The target was an RNA-binding S4 domain-containing protein from the Terrabacteria group.

Target sequence: MRVDKYLQISQLVRRRVMAQRLCDAGRIQINERRAKPAAPVAVGDVLDVNLGERRLRVRVLHLPASPREAARTAPFEILDQERTGRWP

Starting minibinder: QEIFAYWAKLGKDDFTPERFSEFMQELKKYESKDAVEEFEKFEKLLEEGNYEEAYDMIEELFENAKTEEEIDIALLYLNFFIDFIAANQ

A model of the two together, with the target as the first chain:
């Protein structure tokens, strides 16, 4: 599954286009490597989502087939989270 | 589905006059009167509940960004949006 779709279907990013923009801006990493929008995601991967003020690191638990499945069974577990309380 | 529900659980998500003032101070670093006017349009959309249109503005900021400073502006808008949604849900 493409990371841009995974971010959207898992509800980490509301829209797939926004997920693509974040990838292009260098704000998405898979296993500590910058990810292009089409980069594949596998179970056990670590995603780093860096919004500046907010950062979230998650481990992929499963690849949901739909947003409904993602809502029923959490598609990731949070490994680390950070918020600076300062604007970027 | 809740917009950015996971992000809203990250501490310091209070929408306060102090955070707004800090946001405006960061925005002014880009030394543009137009930047303040653009943000006021965005804020008005949020106050009116026009979240889809506000999100469209953020997407356009990212799409048109060509410099790290322009990406930082887009991130300012996104983080403000998340705080606003968290405070108003």
């Amino acid at each position: 599954m493409r990371v841009d779709k995974y971010l959207q279907i898992s509800q980490l990013v509301r829209r797939r286009v926004m997920a693509q923009r974040l990838c292009d801006a260098g704000r998405i990493q898979i296993n500590e490597r910058r990810a292009k929008p089409a980069a594949p995601v596998a179970v056990g991967d670590v995603l780093d989502v860096n919004l500046g003020e907010r950062r979230l690191r998650v481990r992929v638990l499963h690849l949901p087939a739909s947003p409904r499945e993602a809502a029923r069974t959490a598609p990731f577990e949070i490994l680390d989270q950070e918020r600076t309380g300062r604007w970027p | 589905q809740e917009i950015f529900a996971y992000w809203a659980k990250l501490g310091k998500d209070d929408f306060t006059p102090e955070r707004f003032s800090e946001f405006m101070q960061e925005l002014k670093k880009y030394e543009s009167k137009d930047a303040v006017e653009e943000f006021e349009k965005f804020e008005k959309l949020l106050e009116e509940g026009n979240y889809e249109e506000a999100y469209d503005m953020i997407e356009e900021l990212f799409e048109n960004a060509k410099t790290e400073e322009e990406i930082d502006i887009a991130l300012l808008y996104l983080n403000f949006f998340i705080d606003f949604i968290a405070a108003n849900q």

All structures and effects on binding described here were computed predictions, not laboratory measurements.

## Variant 1

The binder changes evaluated were Phe4 to Lys, Glu59 to Tyr, Phe80 to Asn and Asp83 to Pro, and predicted binding was far looser than at the start. No reliable complex emerged. Glu59 had formed a salt bridge with target Arg15, and Asp83 with target Arg54 and Arg83. Losing these acids probably hurt, and proline may have distorted helix 5.

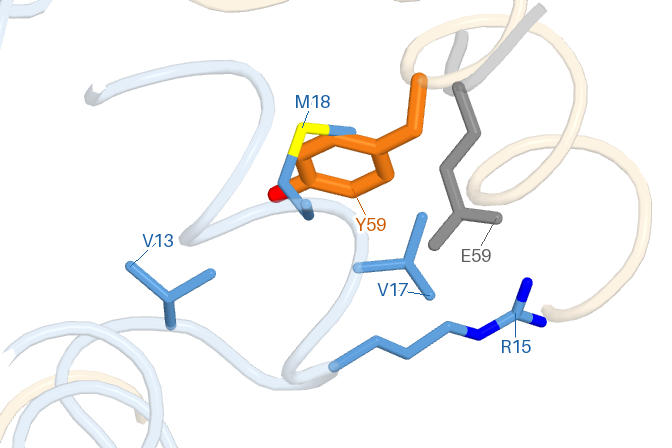
Glu59 to Tyr laid onto the earlier pose, with the old side chain gray, the new orange, and target Val13, Arg15, Val17 and Met18 blue. Only one of the repeated predictions is pictured each time, with dashes for its possible hydrogen bonds; a bond that most other predictions lack is treated as absent in the text.

## Variant 2

Changes: Glu52 to Lys, Tyr55 to Trp and Glu59 to Lys; predicted affinity: down. Trp55 still lay against target Arg14 and Met18, but helix 4 lost its salt bridges to target Arg14 and Arg15. Lys59 put a positive charge beside the latter, suggesting repulsion.

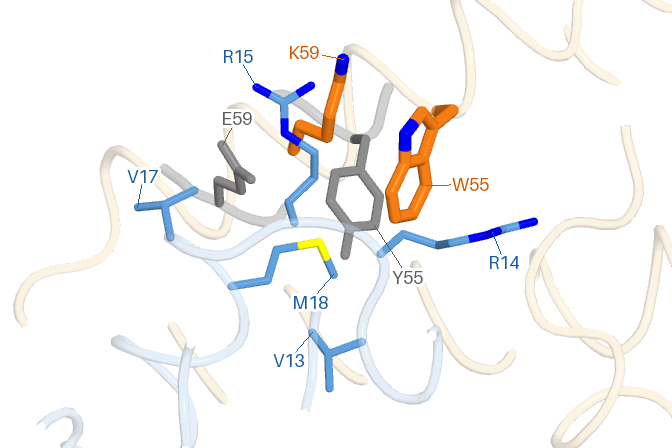
Tyr55 to Trp and Glu59 to Lys, with target Arg14, Arg15 and Met18.

## Variant 3

With Glu52 to Arg, Glu63 to Arg, Leu75 to Tyr and Phe80 to Leu, the design was predicted to bind far more loosely. It could not be placed reliably. The glutamates had faced target Arg14, Arg15 and Arg21, which would probably repel arginines. Tyrosine may also have crowded the space Leu75 had filled against target Arg27 and Leu51.

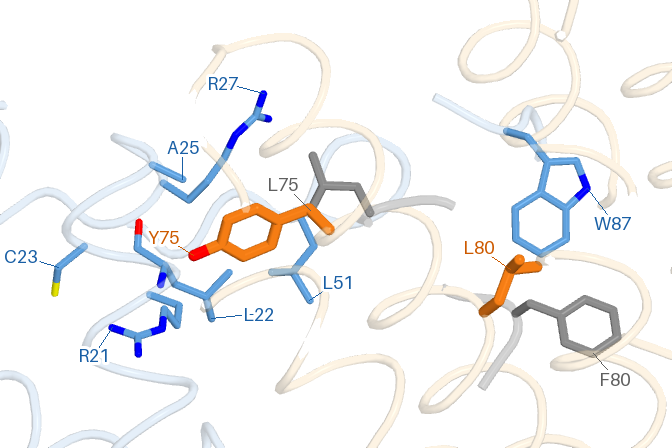
Leu75 to Tyr and Phe80 to Leu on the earlier pose, with target Arg27, Leu51 and Trp87.

## Variant 4

The variant with Phe4 to Tyr, Glu59 to Asp and Ile82 to Leu looked like a better binder in the prediction and became the best design so far. The shorter Asp59 paired with target Arg14 as well as Arg15. Tyr4 rested on target Arg14, which Phe4 had only grazed, while Leu82 kept the contact with target Arg54. Fuller engagement of that Arg14 plausibly helped, though no change was isolated.

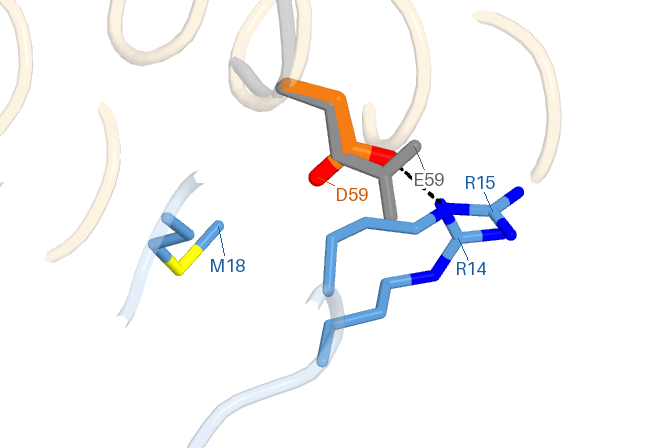
Glu59 to Asp, the old binder laid onto the new pose, with target Arg14, Arg15 and Met18.

## Variant 5

Phe23 to Tyr and Tyr55 to Gln strengthened predicted binding, and both were carried forward. In helix 2, Phe23 had leaned on target Trp87, whereas Tyr23, with its added hydroxyl, hydrogen-bonded to target Glu53. Gln55 stayed against target Arg14 and added a hydrogen bond to it. Either polar contact could have suited these charged partners.

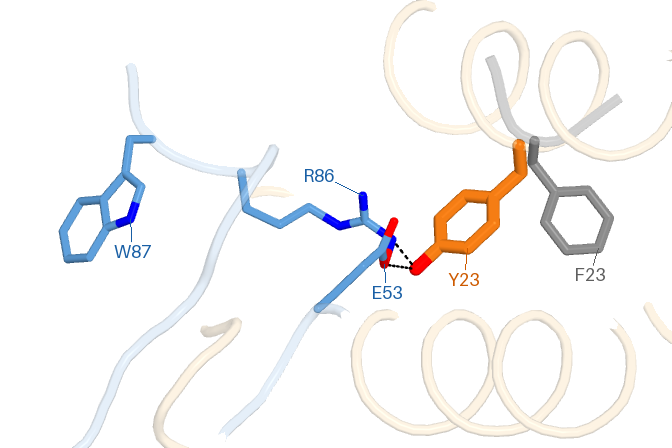
Phe23 to Tyr, with target Glu53, Arg86 and Trp87.

## Variant 6

Under evaluation were Asn79 to Asp and Leu82 to Tyr, and the result was a looser predicted binder than the best design so far. Asp79 gained salt bridges to target Arg54 and Arg83, but lost the hydrogen bond to target Leu51's backbone and sat near the like-charged target Glu53. Binder Tyr23 also lost its bond to that glutamate. These costs may have outweighed the new bridges; Tyr82 remained on target Arg54.

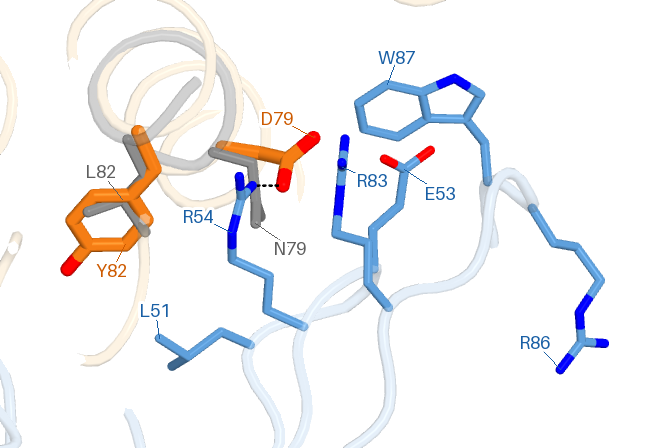
Asn79 to Asp and Leu82 to Tyr, with target Leu51, Glu53, Arg54 and Arg83.

## Variant 7

Changes: Tyr6 to Met, Asn79 to Phe and Asp83 to Trp; predicted affinity: sharply down. Met6 traded target Phe76 for Leu56. Phe79 touched target Leu51 and Arg54 without asparagine's hydrogen bonds, and Trp83 gave up the salt bridges to target Arg54 and Arg83. Dismantling this polar network on helix 5 was the likeliest cause.

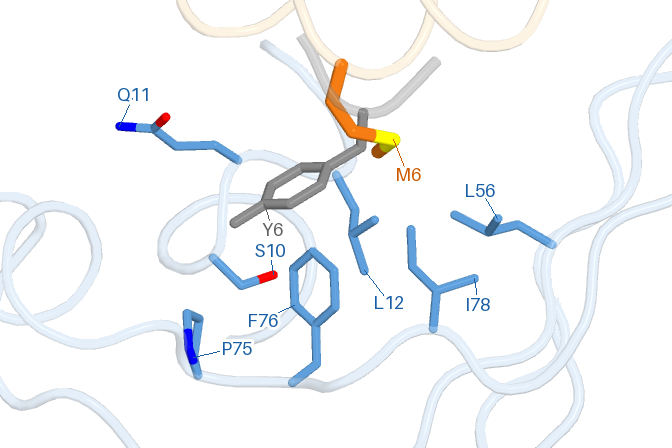
Tyr6 to Met, with target Leu12, Leu56 and Phe76.

## Variant 8

With Ile3 to Phe, Tyr6 to Val and Glu70 to Asp, modelled binding was about level with the best design so far, which was retained. Phe3 touched target Gln11 and Arg14 as isoleucine had. Val6 exchanged target Leu12 and Phe76 for Leu56, perhaps an even hydrophobic trade. Binder position 70 had no lasting contact either way.

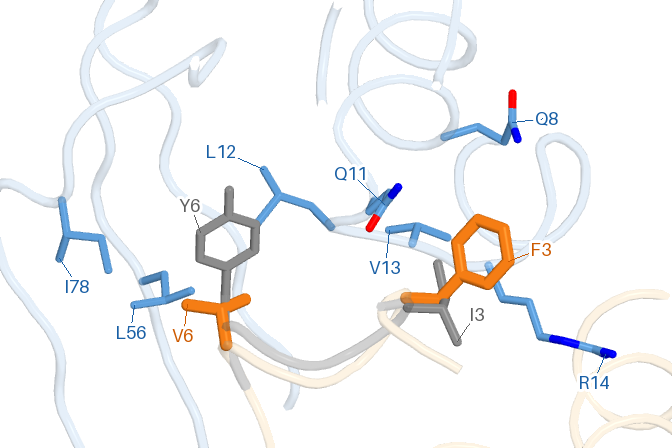
Tyr6 to Val and Ile3 to Phe, with target Gln11, Leu12, Arg14 and Leu56.

## Variant 9

The variant with Glu63 to Met and Ala65 to Asp looked like a worse binder in the prediction. Met63 preserved the packing with target Val17 and the backbone hydrogen bond to target Arg21, which loop position 65 still only brushed. The contacts did not explain the decline.

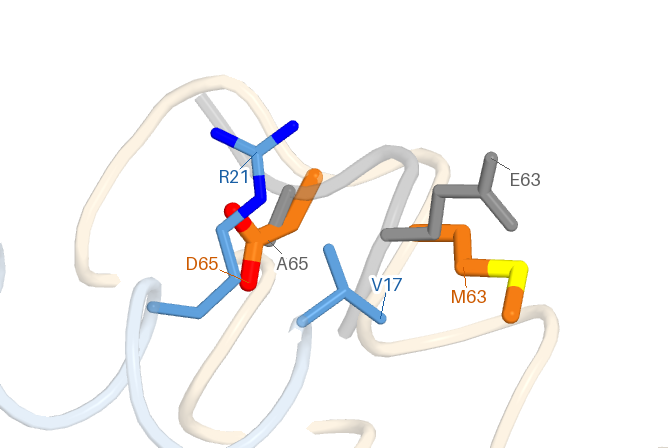
Glu63 to Met and Ala65 to Asp, with target Val17 and Arg21.

## Variant 10

Ile3 to Phe, Asp14 to Asn and Glu18 to Lys left predicted binding about the same and were not kept. Phe3 reached target Leu12 and Val13 instead of Arg14, while binder Tyr6 and Trp7 lost touch with that leucine, possibly cancelling any gain. Binder positions 14 and 18 had little or no contact.

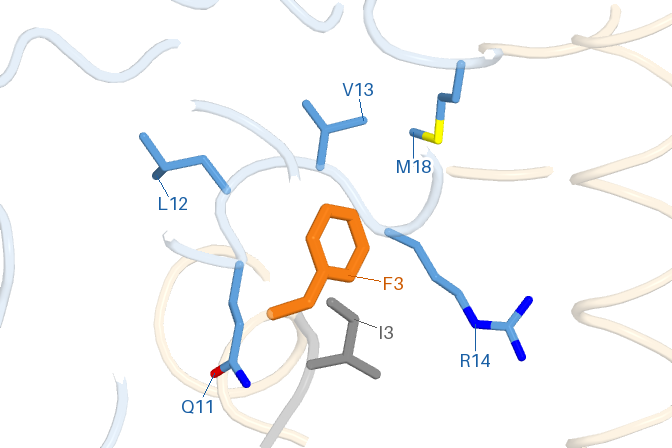
Ile3 to Phe, with target Gln11, Leu12, Val13 and Arg14.

## Variant 11

The changes evaluated were Gln1 to Lys and Leu82 to Glu, and computed binding was far looser. Lys1 lost the contact with target Ala71. Glu82 formed a salt bridge to target Arg14 instead of lying on target Arg54, and binder Trp7 lost its backbone bond to the latter. The new charge may have pulled the binder out of position.

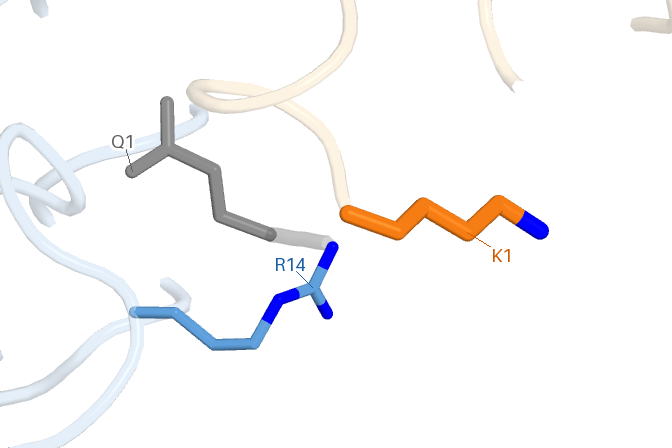
Gln1 to Lys, the old binder laid onto the new pose, with target Arg14.

## Variant 12

Changes: Ile3 to Phe, Arg19 to Glu, Tyr23 to Phe and Glu68 to Pro; predicted affinity: down. Target Glu53 lost both its salt bridge from Arg19 and its hydrogen bond from Tyr23, and Glu19 paired with target Arg86 instead. Phe3 sat as in variant 10 and position 68 made no stable contact, so suspicion fell on helix 2, although proline could have strained helix 5.

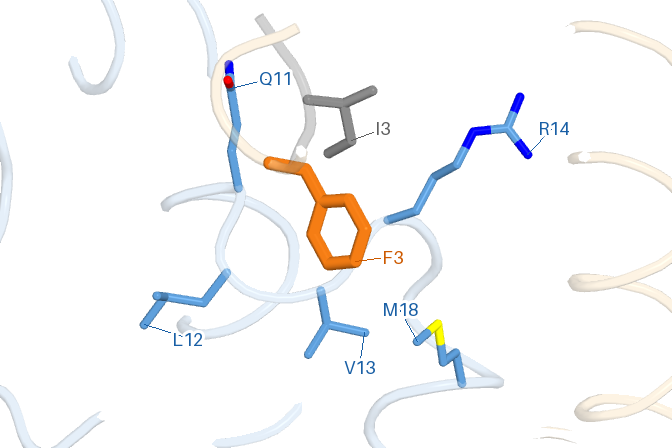
Ile3 to Phe, with target Gln11, Leu12 and Val13.

## Variant 13

With Glu22 to Gln and Phe62 to His, the design was expected to bind far more loosely. Phe62 had covered target Met18 and Leu22 and made a backbone hydrogen bond to target Arg21; His62 met only target Arg15 and Met18. Binder position 22 stayed peripheral, so the smaller, more polar ring was probably a poor match for this hydrophobic patch.

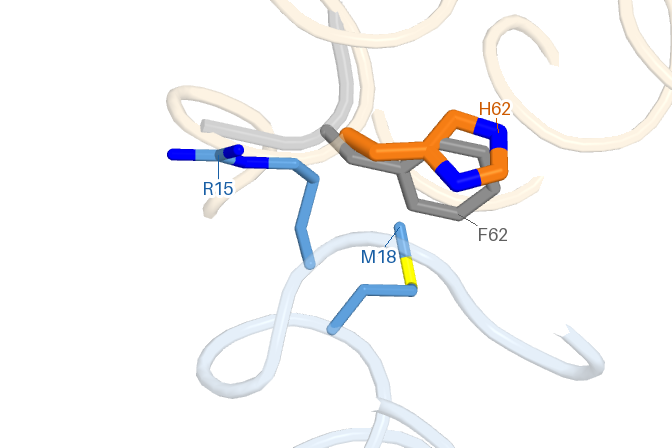
Phe62 to His, the old binder laid onto the new pose, with target Arg15 and Met18.

## Variant 14

The variant with Glu2 to Asn, Arg19 to Glu, Glu68 to Lys and Leu82 to Pro looked like a far worse binder in the prediction. No dependable pose was found. Proline may have broken helix 5 where Leu82 had met target Arg54, and Glu19 reversed the charge that had paired with target Glu53.

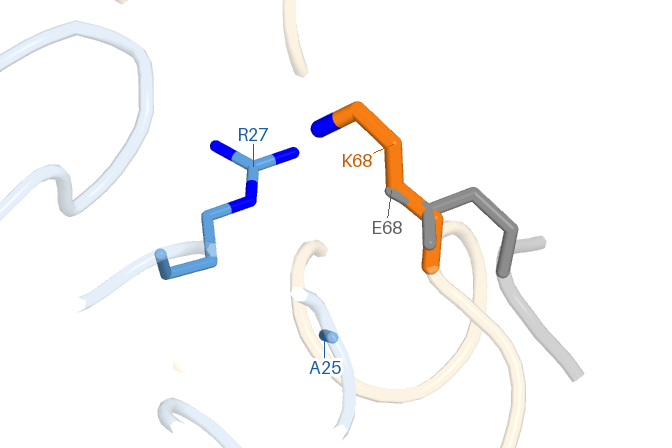
Glu68 to Lys on the earlier pose, with target Ala25 and Arg27.

## Variant 15

Ile3 to Phe, Tyr6 to Ile, Lys12 to Leu and Leu76 to Val strengthened modelled binding, giving a new best design so far. Phe3 made a backbone hydrogen bond to target Gln11 and spread across target Leu12, Val13, Arg14, Met18 and Leu51. Ile6 touched target Gln11 rather than Leu12 and Phe76, while binder positions 12 and 76 had little or no contact. Earlier variants with Phe3 had shown no gain, so its broader fit may have depended on accompanying changes such as Ile6.

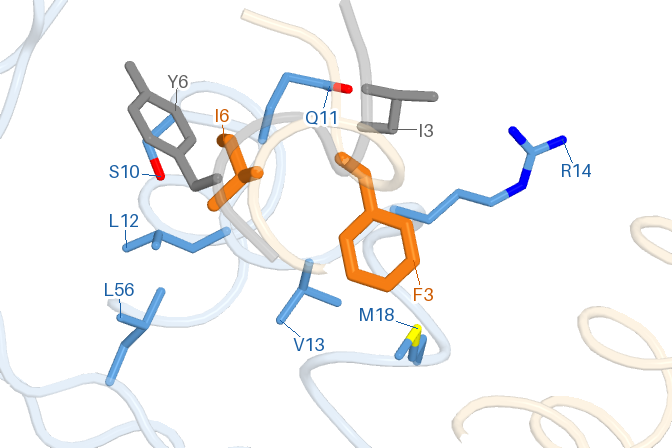
Ile3 to Phe and Tyr6 to Ile, with target Gln11, Leu12, Val13, Arg14 and Met18.

## Variant 16

Under evaluation were Glu2 to Asn and Ile71 to Val, and the result was a tighter predicted binder, so both were kept. Asn2 still only skimmed target Gln11, and Val71 still met target Arg21 and Ala25, leaving no direct explanation. The smaller valine may have let helix 5 settle, since binder Leu75 now reached target Leu22.

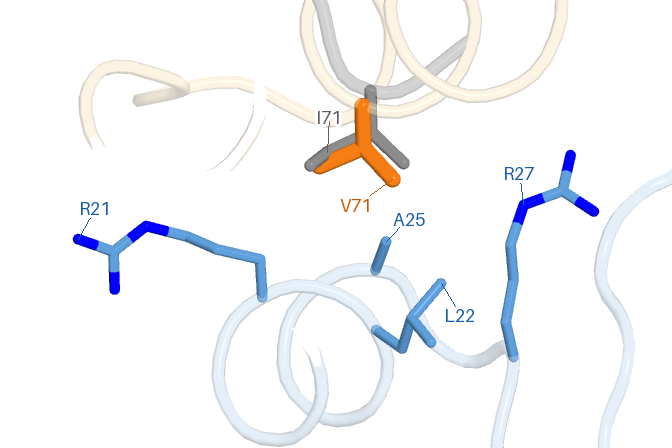
Ile71 to Val, with target Arg21, Leu22, Ala25 and Arg27.

## Variant 17

Changes: Phe3 to Ser, Leu12 to Pro, Tyr23 to Ile and Ala65 to Asp; predicted affinity: sharply down. Ser3 touched only target Gln11, vacating the surface the ring had covered. Ile23 lay on target Trp87 and could not hydrogen-bond to target Glu53. Both losses probably mattered; the changed loop positions kept their contacts.

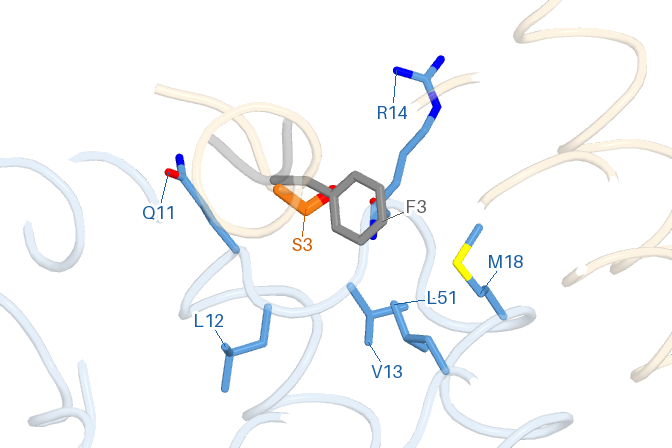
Phe3 to Ser, with target Gln11, Leu12, Val13, Met18 and Leu51.

## Variant 18

With Asn2 to Glu, Phe3 to Ile, Ile6 to Phe and Val71 to Ile, the design was predicted to bind far more loosely. Ile3 reached only target Gln11 and Arg14, and binder Leu75 lost target Leu22. Phe6 lay against target Leu56, Phe76 and Ile78, but apparently could not make up for reversing the earlier changes.

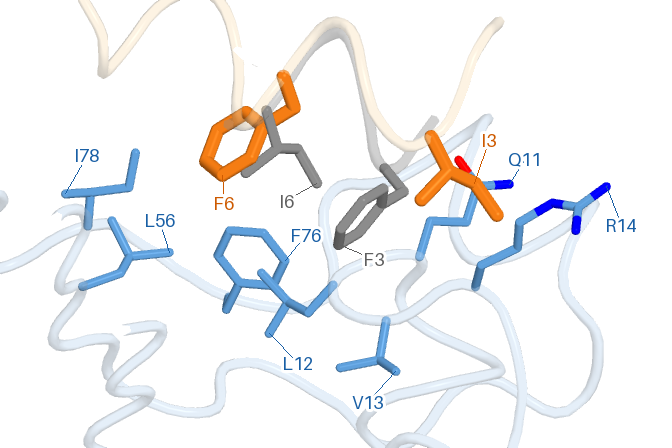
Phe3 to Ile and Ile6 to Phe, with target Gln11, Arg14, Leu56, Phe76 and Ile78.

## Final design and the target's preferences

Variant 16 was the best overall, with far better predicted binding than the start. It combined the changes from variants 4, 5, 15 and 16.

Final sequence: QNFYAIWAKLGLDDFTPERFSEYMQELKKYESKDAVEEFEKFEKLLEEGNYEEAQDMIDELFENAKTEEEVDIALVYLNFFLDFIAANQ

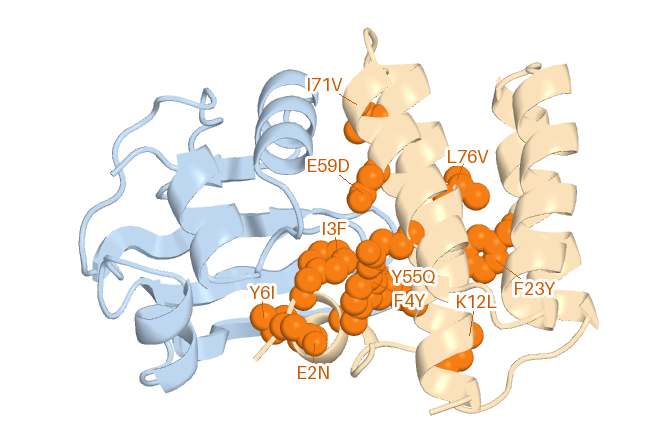
The final complex, target pale blue and binder pale orange, with side chains that differ from the start as orange spheres.

The predictions favored hydrophobic anchors on the binder: Phe3, alongside Ile6, over target Leu12, Val13 and Met18, and Phe62 on target Met18. Binder Trp7, never varied, covered target Val49, Leu51 and Leu56, while aliphatic Val71, Leu75 and Leu82 supplied packing from helix 5.

Around these, they favored matched polar groups: Asp59 for target Arg14 and Arg15, Arg19 and Tyr23 for target Glu53, neutral Asn79 for target Leu51's backbone, and Asp83 for target Arg54 and Arg83.

They disfavored positive charges on helix 4 facing the target's arginines, prolines in helix 5, small or polar replacements for Phe3 and Phe62, and acids at binder positions 79 and 82. Because every variant combined changes, these individual preferences remained inferences.